# Designing a minibinder against ZapA

ZapA is a bacterial cell division protein, here from *Rhodothalassium salexigens*.

Target sequence: MGQITLHVNNRPYTLACRDGEEAQLVYLAAYVDDRINELIQKVGQVGEERLLLMTALLLADEMQEMQRGYGVVNADDAADKVTDAARSVEALVERLRQAS

Starting binder, 92 residues: GSKTYKAQNLIVTLKHKGKEITFSSYRIEEGKDFKSEKEAKKFFEEKYKKYKGVEVVSVIIDELNGVTPEMAEFIKKNQERQEKNAEEALKQ

Predicted complex (target, then binder):
């Protein structure tokens, strides 16, 4: 059992991790950090806690869409579903931003 | 596919205008490990000498286990963006 310090939105977070899992956590943190920076481009710097919450909700929404297992069999249907999901996430982000 | 290697998590502390900042710089490519913290510190001193008033306080080498080439590419791209942001903070 070790520790790894991750950097997300210019903030350090030190987490416990199993030996051998350090790179996986760094990879996941990089993924989250990229998503936060995309979010900032859309809604601005709305505060660290809000950005983390919004990112978590975005990821949870994506996970639910994947779990529903829509059998997309052509590229046009897949593109439409991605566009719809992005719009739903943007609406959620906007509601959270306004509630601040 | 499932083959992994060990790389380095370099924990860098800089000082600028009386403020210290600490961040991770991942030396993620296979076979690129620094041999000592002294070697790593000299590398960062050379990297940051172009910024006036920046002191490299320390570089600590920690292990970064479980790296695949695919992870390394992704982590490297994200790190390049984070380093750009850190350099912008040094200008403040």

The site on the target combined a strand region, from Gln3 to Pro12 with Asn10 in a loop, and a helical face, from Glu22 to Asn37. All structures and outcomes here were computed, and experiments might show otherwise. Each mutant was made from the best design so far, called the template, and compared with it.

## 1. Binder positions 63, 66 and 82

Carrying glutamate 63 to phenylalanine, glycine 66 to tyrosine and glutamine 82 to methionine, the binder was predicted to be impaired in binding. It had no reliable pose. Binder Gln82 had hydrogen-bonded to target Asp33 and the His7 backbone, which methionine's side chain could not reproduce, though the other edits may have contributed.

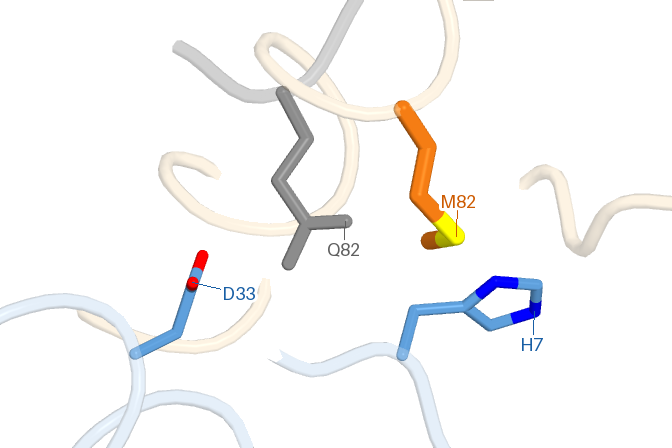
Glutamine 82 to methionine near target His7 and Asp33, with the old side chain gray, the new one orange and target residues blue. These views use one predicted model apiece and draw its polar contacts as dashes; some don't hold up in repeat predictions, and the text doesn't count them.

## 2. Binder positions 65, 66 and 75

Where asparagine 65 to threonine, glycine 66 to serine and isoleucine 75 to valine were made, predicted affinity slipped. Binder Asn65 had shared a backbone hydrogen bond with target Ala23, and Ile75 had rested on target Val26 and Tyr27. The mutant's placement was too uncertain to show what went wrong.

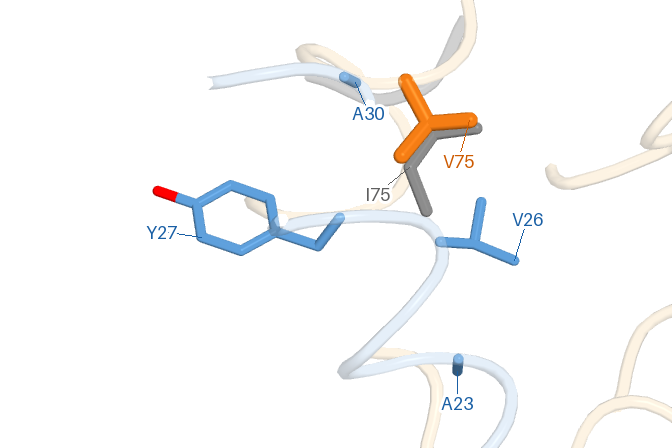
Isoleucine 75 to valine, with target Ala23, Val26, Tyr27 and Ala30.

## 3. Binder positions 11, 22 and 24

In silico, the mutant with isoleucine 11 to aspartate, threonine 22 to serine and serine 24 to glycine improved in affinity and became the template. These strand positions had scarcely engaged the target. Now Asp11 lay against target Thr5 and His7, hydrogen-bonding to the histidine, as did the Gly24 backbone. Ser22 formed backbone and side-chain hydrogen bonds with target Asn10 and touched Pro12. This network apparently outweighed lost backbone bonds to target Thr5 and Ala23.

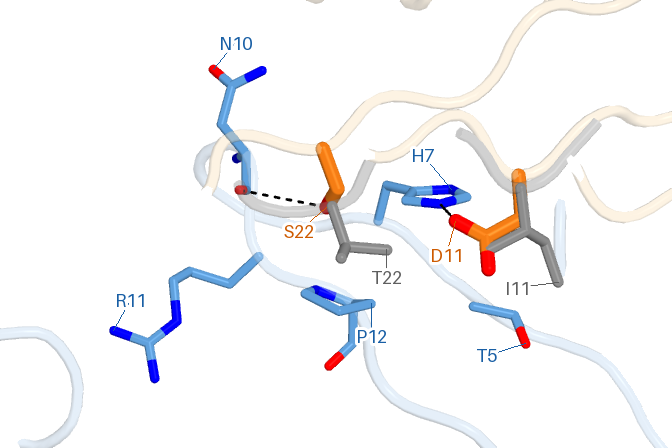
Threonine 22 to serine and isoleucine 11 to aspartate near target Thr5, His7, Asn10 and Pro12, with the old binder superimposed on the new pose.

## 4. Binder positions 9, 74 and 89

Relative to the template, asparagine 9 to tyrosine, phenylalanine 74 to tyrosine and alanine 89 to isoleucine strengthened the modelled association, and all were kept. On the binder's second helix, Tyr74 retained the ring's packing against target Tyr27, Ala30 and Tyr31, while its hydroxyl added a hydrogen bond to Asp34. Tyr9 reached target Ile4, His7 and Val26, where asparagine had made little contact. Ile89 had no stable partner. Either tyrosine could have helped.

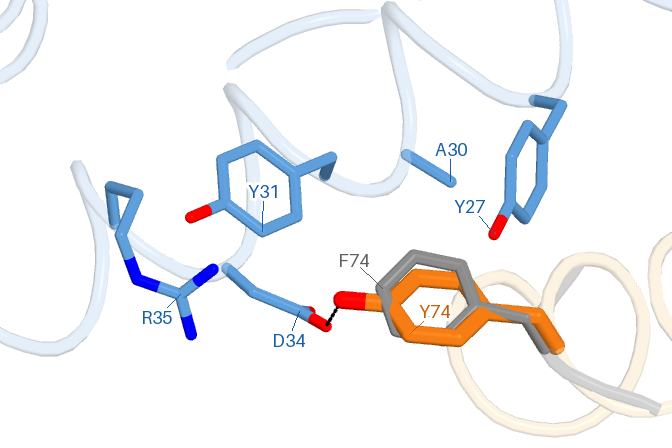
Phenylalanine 74 to tyrosine, with target Tyr27, Ala30, Tyr31 and Asp34.

## 5. Binder positions 22, 74 and 82

With serine 22 to alanine, tyrosine 74 to glutamine and glutamine 82 to asparagine, predicted binding was severely impaired. Ala22 lost the hydrogen bonds to target Asn10. Gln74 still bonded to target Asp34 but left Ala30 and Tyr31, and the shorter Asn82 bonded to target Asp33 without reaching His7 or Asn10. Both halves of the interface thinned, so no single edit could be blamed.

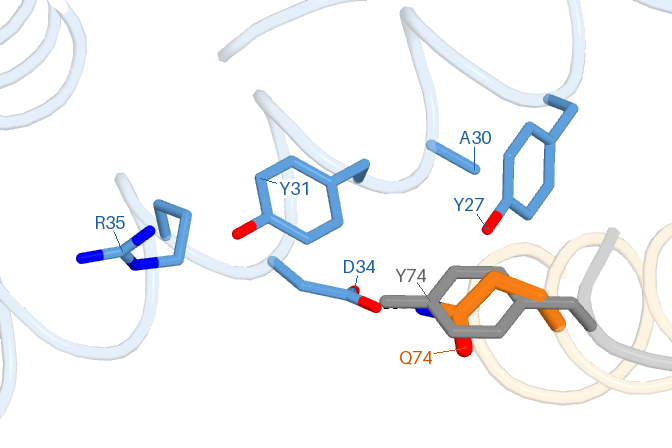
Tyrosine 74 to glutamine, with target Tyr27, Ala30, Tyr31 and Asp34.

## 6. Binder positions 13 and 23

Where threonine 13 to valine and phenylalanine 23 to tyrosine were made, computed affinity climbed, giving a new template. The contacts did not explain this. Position 13 stayed off the target, position 23 still only grazed target His7 and Asn10, and binder Tyr9 and Gly24 lost their bonds to His7.

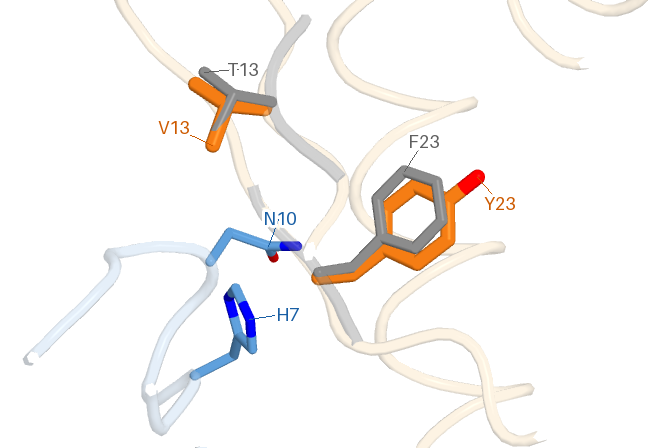
Phenylalanine 23 to tyrosine and threonine 13 to valine, with target His7 and Asn10.

## 7. Binder positions 24, 67 and 82

The mutant with glycine 24 to threonine, valine 67 to tyrosine and glutamine 82 to tyrosine declined sharply in predicted affinity. No dependable pose emerged. Binder Gln82 had linked target His7, Asn10 and Asp33, while Gly24 sat near His7 and Val67 near Ala23. Every edit added bulk, so crowding was a plausible cause.

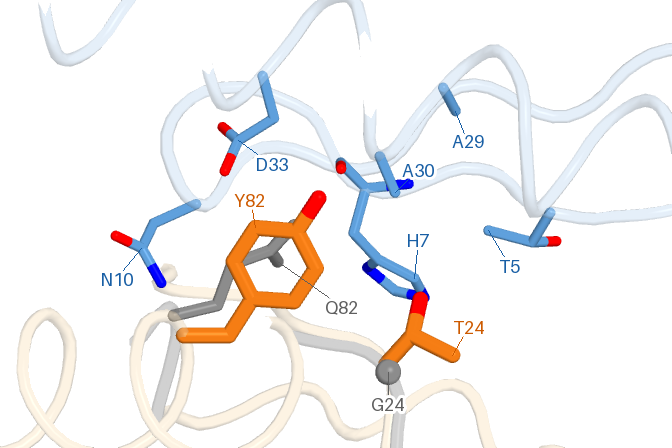
Glutamine 82 to tyrosine and glycine 24 to threonine, overlaid on the earlier pose near target Thr5, His7, Asn10 and Asp33.

## 8. Binder positions 16 and 79

Histidine 16 to lysine and glutamine 79 to phenylalanine did not appreciably alter the predicted association, and the template stayed. Position 16 remained away from the target. Phe79 gave target Val26 a new hydrophobic neighbor and binder Tyr9 bonded to the target Thr5 backbone, but binder Gln82 loosened from target His7 and Asp33. Gains and losses may have cancelled.

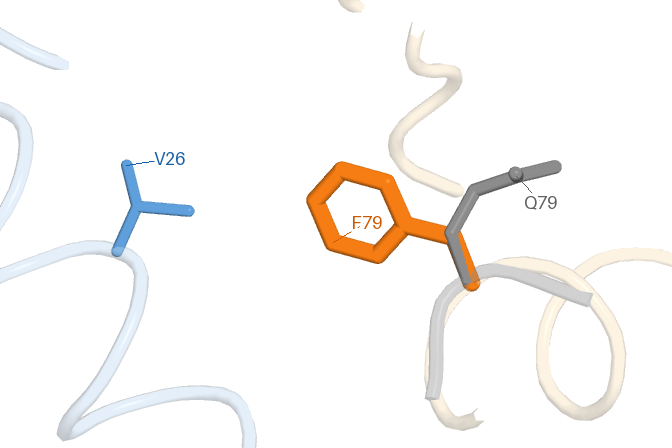
Glutamine 79 to phenylalanine, with target Val26.

## 9. Binder positions 20, 26 and 79

Carrying glutamate 20 to tyrosine, tyrosine 26 to leucine and glutamine 79 to phenylalanine, the binder improved in modelled binding and became the template. Phe79 again met target Val26, with the same surrounding shifts as in mutant 8. That pointed to the other edits, but contacts offered no reason: position 20 only brushed target Asn10 and Arg11, and position 26 had no lasting partner before or after.

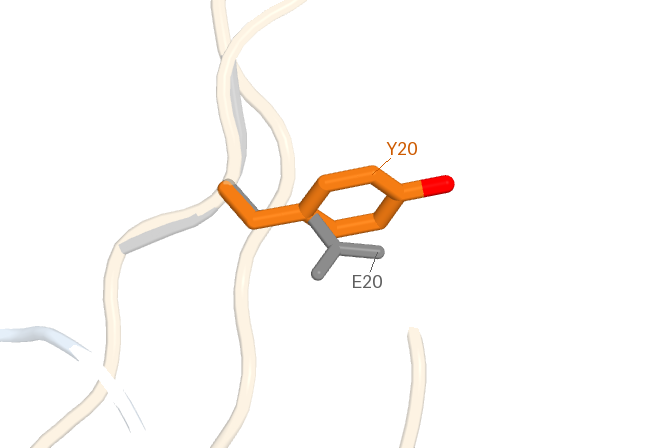
Glutamate 20 to tyrosine, with no target residue near enough to draw.

## 10. Binder positions 78, 79 and 86

Where asparagine 78 to aspartate, phenylalanine 79 to tryptophan and alanine 86 to glutamine were made, predicted affinity fell steeply. Binder Asn78 had hydrogen-bonded to target Asp33, Asp34 and the Ala30 backbone. Aspartate lost these bonds and placed a negative charge beside Asp33, a likely source of repulsion. Trp79 left target Val26, Gln86 remained peripheral, and binder Ser22 lost its backbone pairing with target Asn10.

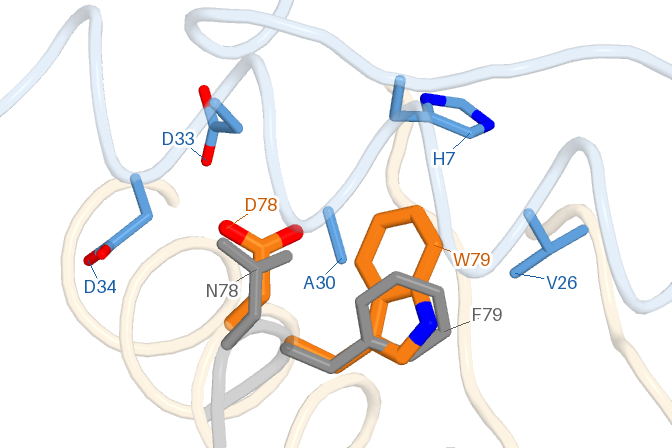
Asparagine 78 to aspartate and phenylalanine 79 to tryptophan, with target Val26, Ala30, Asp33 and Asp34.

## 11. Binder positions 9 and 23

In silico, the mutant with tyrosine 9 to asparagine and tyrosine 23 to phenylalanine was on par with the template, which was retained. Both edits restored starting residues. Asn9 gave up the packing on target Ile4 and Val26 and the bond to the Thr5 backbone, while binder Asp62 moved against Ile4. Position 23 stayed marginal. Neither tyrosine seemed essential in this background.

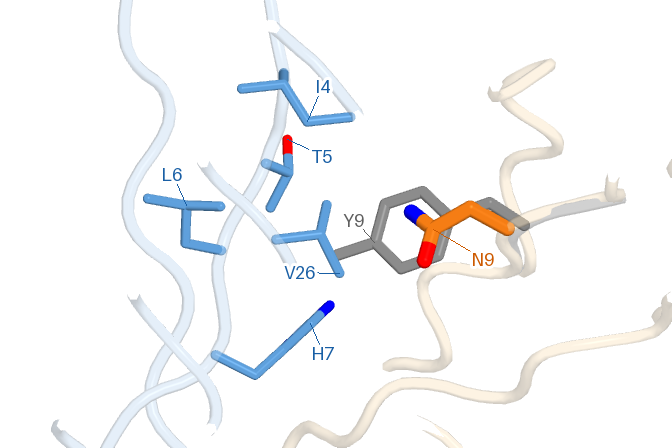
Tyrosine 9 to asparagine, with target Ile4, Thr5 and Val26.

## 12. Binder positions 11, 12 and 64

Aspartate 11 to phenylalanine, valine 12 to leucine and leucine 64 to tyrosine greatly weakened the computed association. Phe11 touched target His7 but could not hydrogen-bond to it, and left Thr5. On the third strand, Leu64 had fitted against target Glu22, Ala23 and Val26; the larger tyrosine kept only Glu22 and reached Ile4, displacing binder Tyr9 there, it seemed. Position 12 changed little. Binder Lys19 also approached target Arg11, a potentially repulsive pairing.

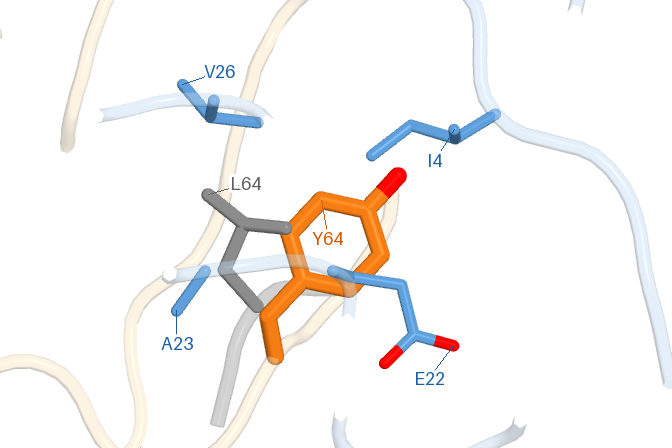
Leucine 64 to tyrosine, with target Ile4, Glu22, Ala23 and Val26.

## 13. Binder positions 64 and 78

With leucine 64 to serine and asparagine 78 to tyrosine, the binder was predicted to be heavily impaired. The small Ser64 lost target Ala23 and Val26. Tyr78 spread from target His7 to Asp33 and bonded to the His7 backbone, but sacrificed asparagine's hydrogen bonds. Binder Ser22 again lost its backbone pairing with target Asn10, suggesting that the broader contact came with a disturbed fit.

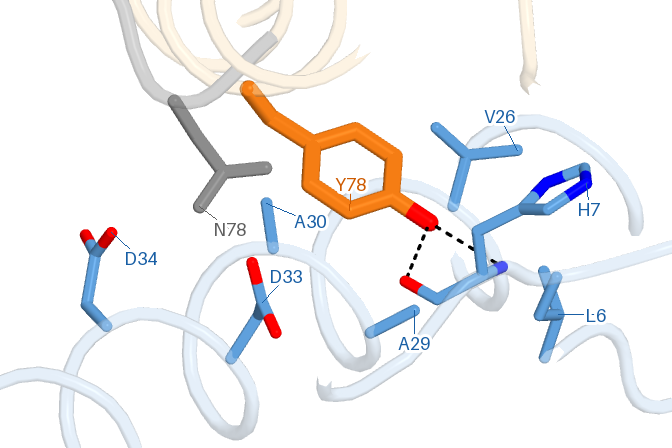
Asparagine 78 to tyrosine, with target His7, Val26, Ala30, Asp33 and Asp34.

## 14. Binder positions 9, 11 and 67

Where tyrosine 9 to lysine, aspartate 11 to tryptophan and valine 67 to arginine were made, modelled affinity dropped sharply. The binder could not be placed with confidence. As in mutant 12, a large ring replaced the small partner of target Thr5 and His7. Positive charges introduced near the nonpolar target Ile4, Val26 and Ala23 may also have hurt.

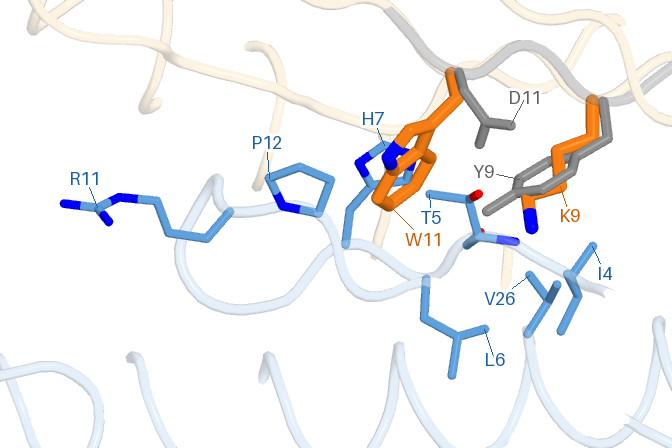
Tyrosine 9 to lysine and aspartate 11 to tryptophan, overlaid on the earlier pose near target Ile4, Thr5, His7 and Val26.

## 15. Binder positions 21, 23 and 67

The mutant with isoleucine 21 to leucine, tyrosine 23 to leucine and valine 67 to serine declined in predicted affinity. Leu21 drew back from target Asn10, while positions 23 and 67 stayed at the fringe. These small shifts explained little, although isoleucine and valine favor strands, and replacing them might have unsettled the binder's sheet.

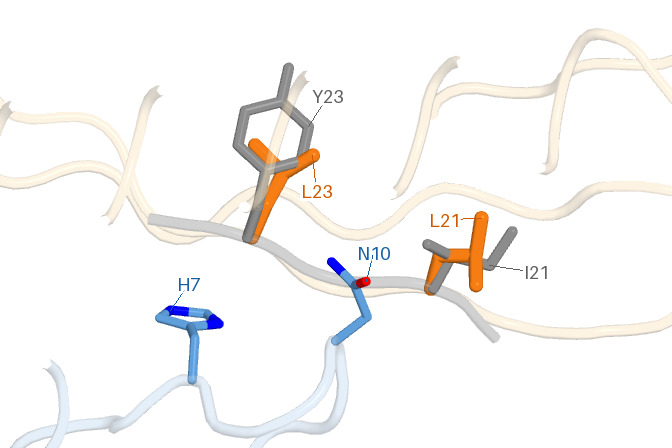
Tyrosine 23 to leucine and isoleucine 21 to leucine, with target His7 and Asn10.

## 16. Binder positions 67, 71 and 74

Valine 67 to alanine, methionine 71 to glutamate and tyrosine 74 to glutamine weakened the predicted association. Position 67 remained marginal. Glu71 lost methionine's contact with target Ala23, and Gln74 lost target Ala30, Tyr31 and Asp34, leaving both on Tyr27 alone. Polar chains probably covered this largely hydrophobic stretch less well.

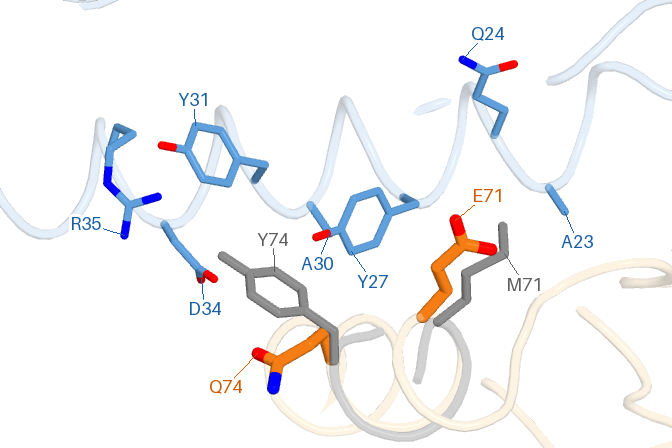
Tyrosine 74 to glutamine and methionine 71 to glutamate, with target Ala23, Tyr27, Ala30, Tyr31 and Asp34.

## 17. Binder positions 21, 81 and 85

Carrying isoleucine 21 to valine, arginine 81 to phenylalanine and asparagine 85 to glutamine, the binder was essentially unchanged in computed binding and was not adopted. Val21 kept its contact with target Asn10. Phe81 still lay on target Asn37 but lost the salt bridge to Asp34, and Gln85 lost the hydrogen bond to Asn37. Those bonds seemed dispensable, perhaps offset as binder Gln82 regained target Asp33 and Ile89 met Asn10.

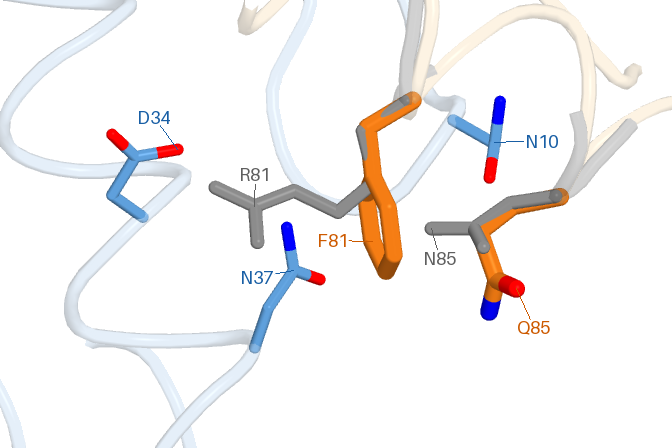
Arginine 81 to phenylalanine and asparagine 85 to glutamine, with target Asn10, Asp34 and Asn37.

## 18. Binder positions 75 and 86

Where isoleucine 75 to asparagine and alanine 86 to leucine were made, predicted affinity was preserved, and the template stood. Asn75 left target Tyr27 but stayed on Val26 and hydrogen-bonded to its backbone. Binder Glu70 gained a bond to target Tyr27, possibly compensating. Position 86 still only skimmed target Asn10.

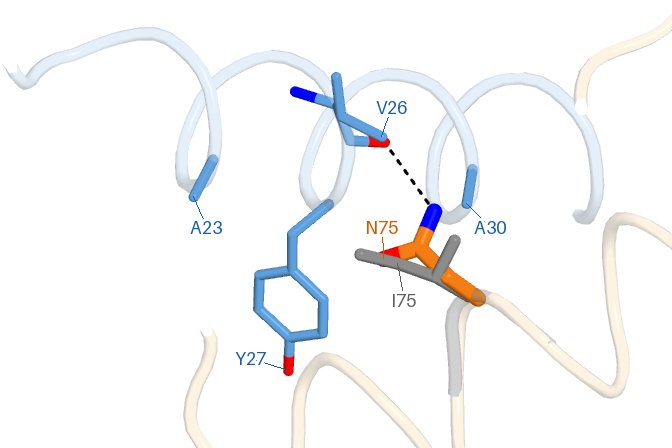
Isoleucine 75 to asparagine, with target Val26 and Tyr27.

## 19. Binder positions 9 and 85

In silico, the mutant with tyrosine 9 to histidine and asparagine 85 to leucine declined in affinity. His9 kept the packing on target Ile4 and Val26 without the Thr5 backbone bond, and Leu85 lost the bond to target Asn37. Mutants 11 and 17 had each tolerated one of these losses, so the cause may have been their combination, or binder Ser22 losing its hydrogen bond to target His7.

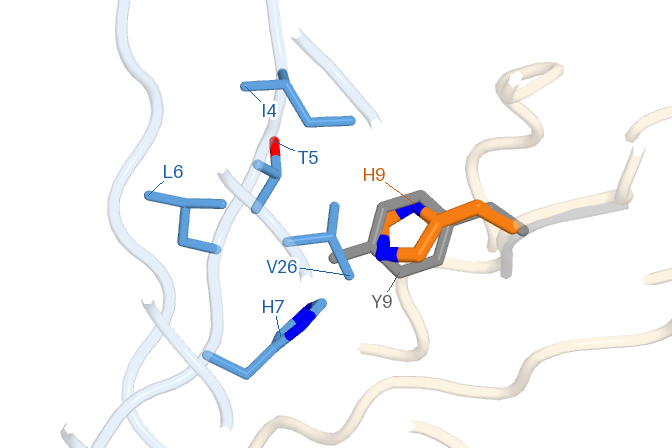
Tyrosine 9 to histidine, with target Ile4, Thr5 and Val26.

## The final design

The best design was mutant 9, which accumulated the edits of mutants 3, 4, 6 and 9. It was predicted to bind far better than the starting binder, with a confidently modelled interface.

Final sequence: GSKTYKAQYLDVVLKHKGKYISYGSLRIEEGKDFKSEKEAKKFFEEKYKKYKGVEVVSVIIDELNGVTPEMAEYIKKNFERQEKNAEEILKQ

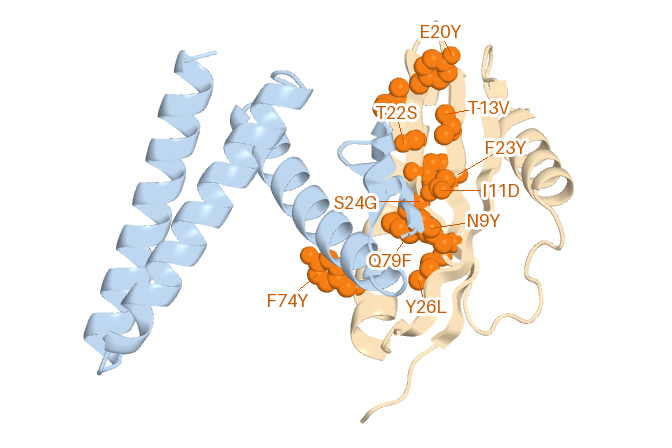
The final complex, with the target pale blue, the binder pale orange and side chains that differ from the start as orange spheres.

## What the predictions favored

Most edits were tested in groups, so these preferences were inferences. Against the target's strand region, the predictions favored small polar side chains: binder Asp11 at target Thr5 and His7, and Ser22 at Asn10. Mutants that lost the Ser22 backbone pairing, or carried a large ring at position 11, fared much worse.

Against the target's helix, they favored hydrophobic cover from binder Leu64 and Met71 over target Ala23, Val26 and Tyr27, and from Tyr74, whose ring lay on Tyr27, Ala30 and Tyr31 while its hydroxyl reached Asp34. Neutral amides suited the junction between the two regions, with binder Asn78 at target Ala30, Asp33 and Asp34, and Gln82 at His7 and Asn10. Binder positions 9, 75, 81 and 85 tolerated some substitutions.

The changes to avoid were negative charge beside target Asp33, bulky rings at binder positions 11, 64, 78 and 82, and polar replacements for the hydrophobic cover at 64, 71 and 74.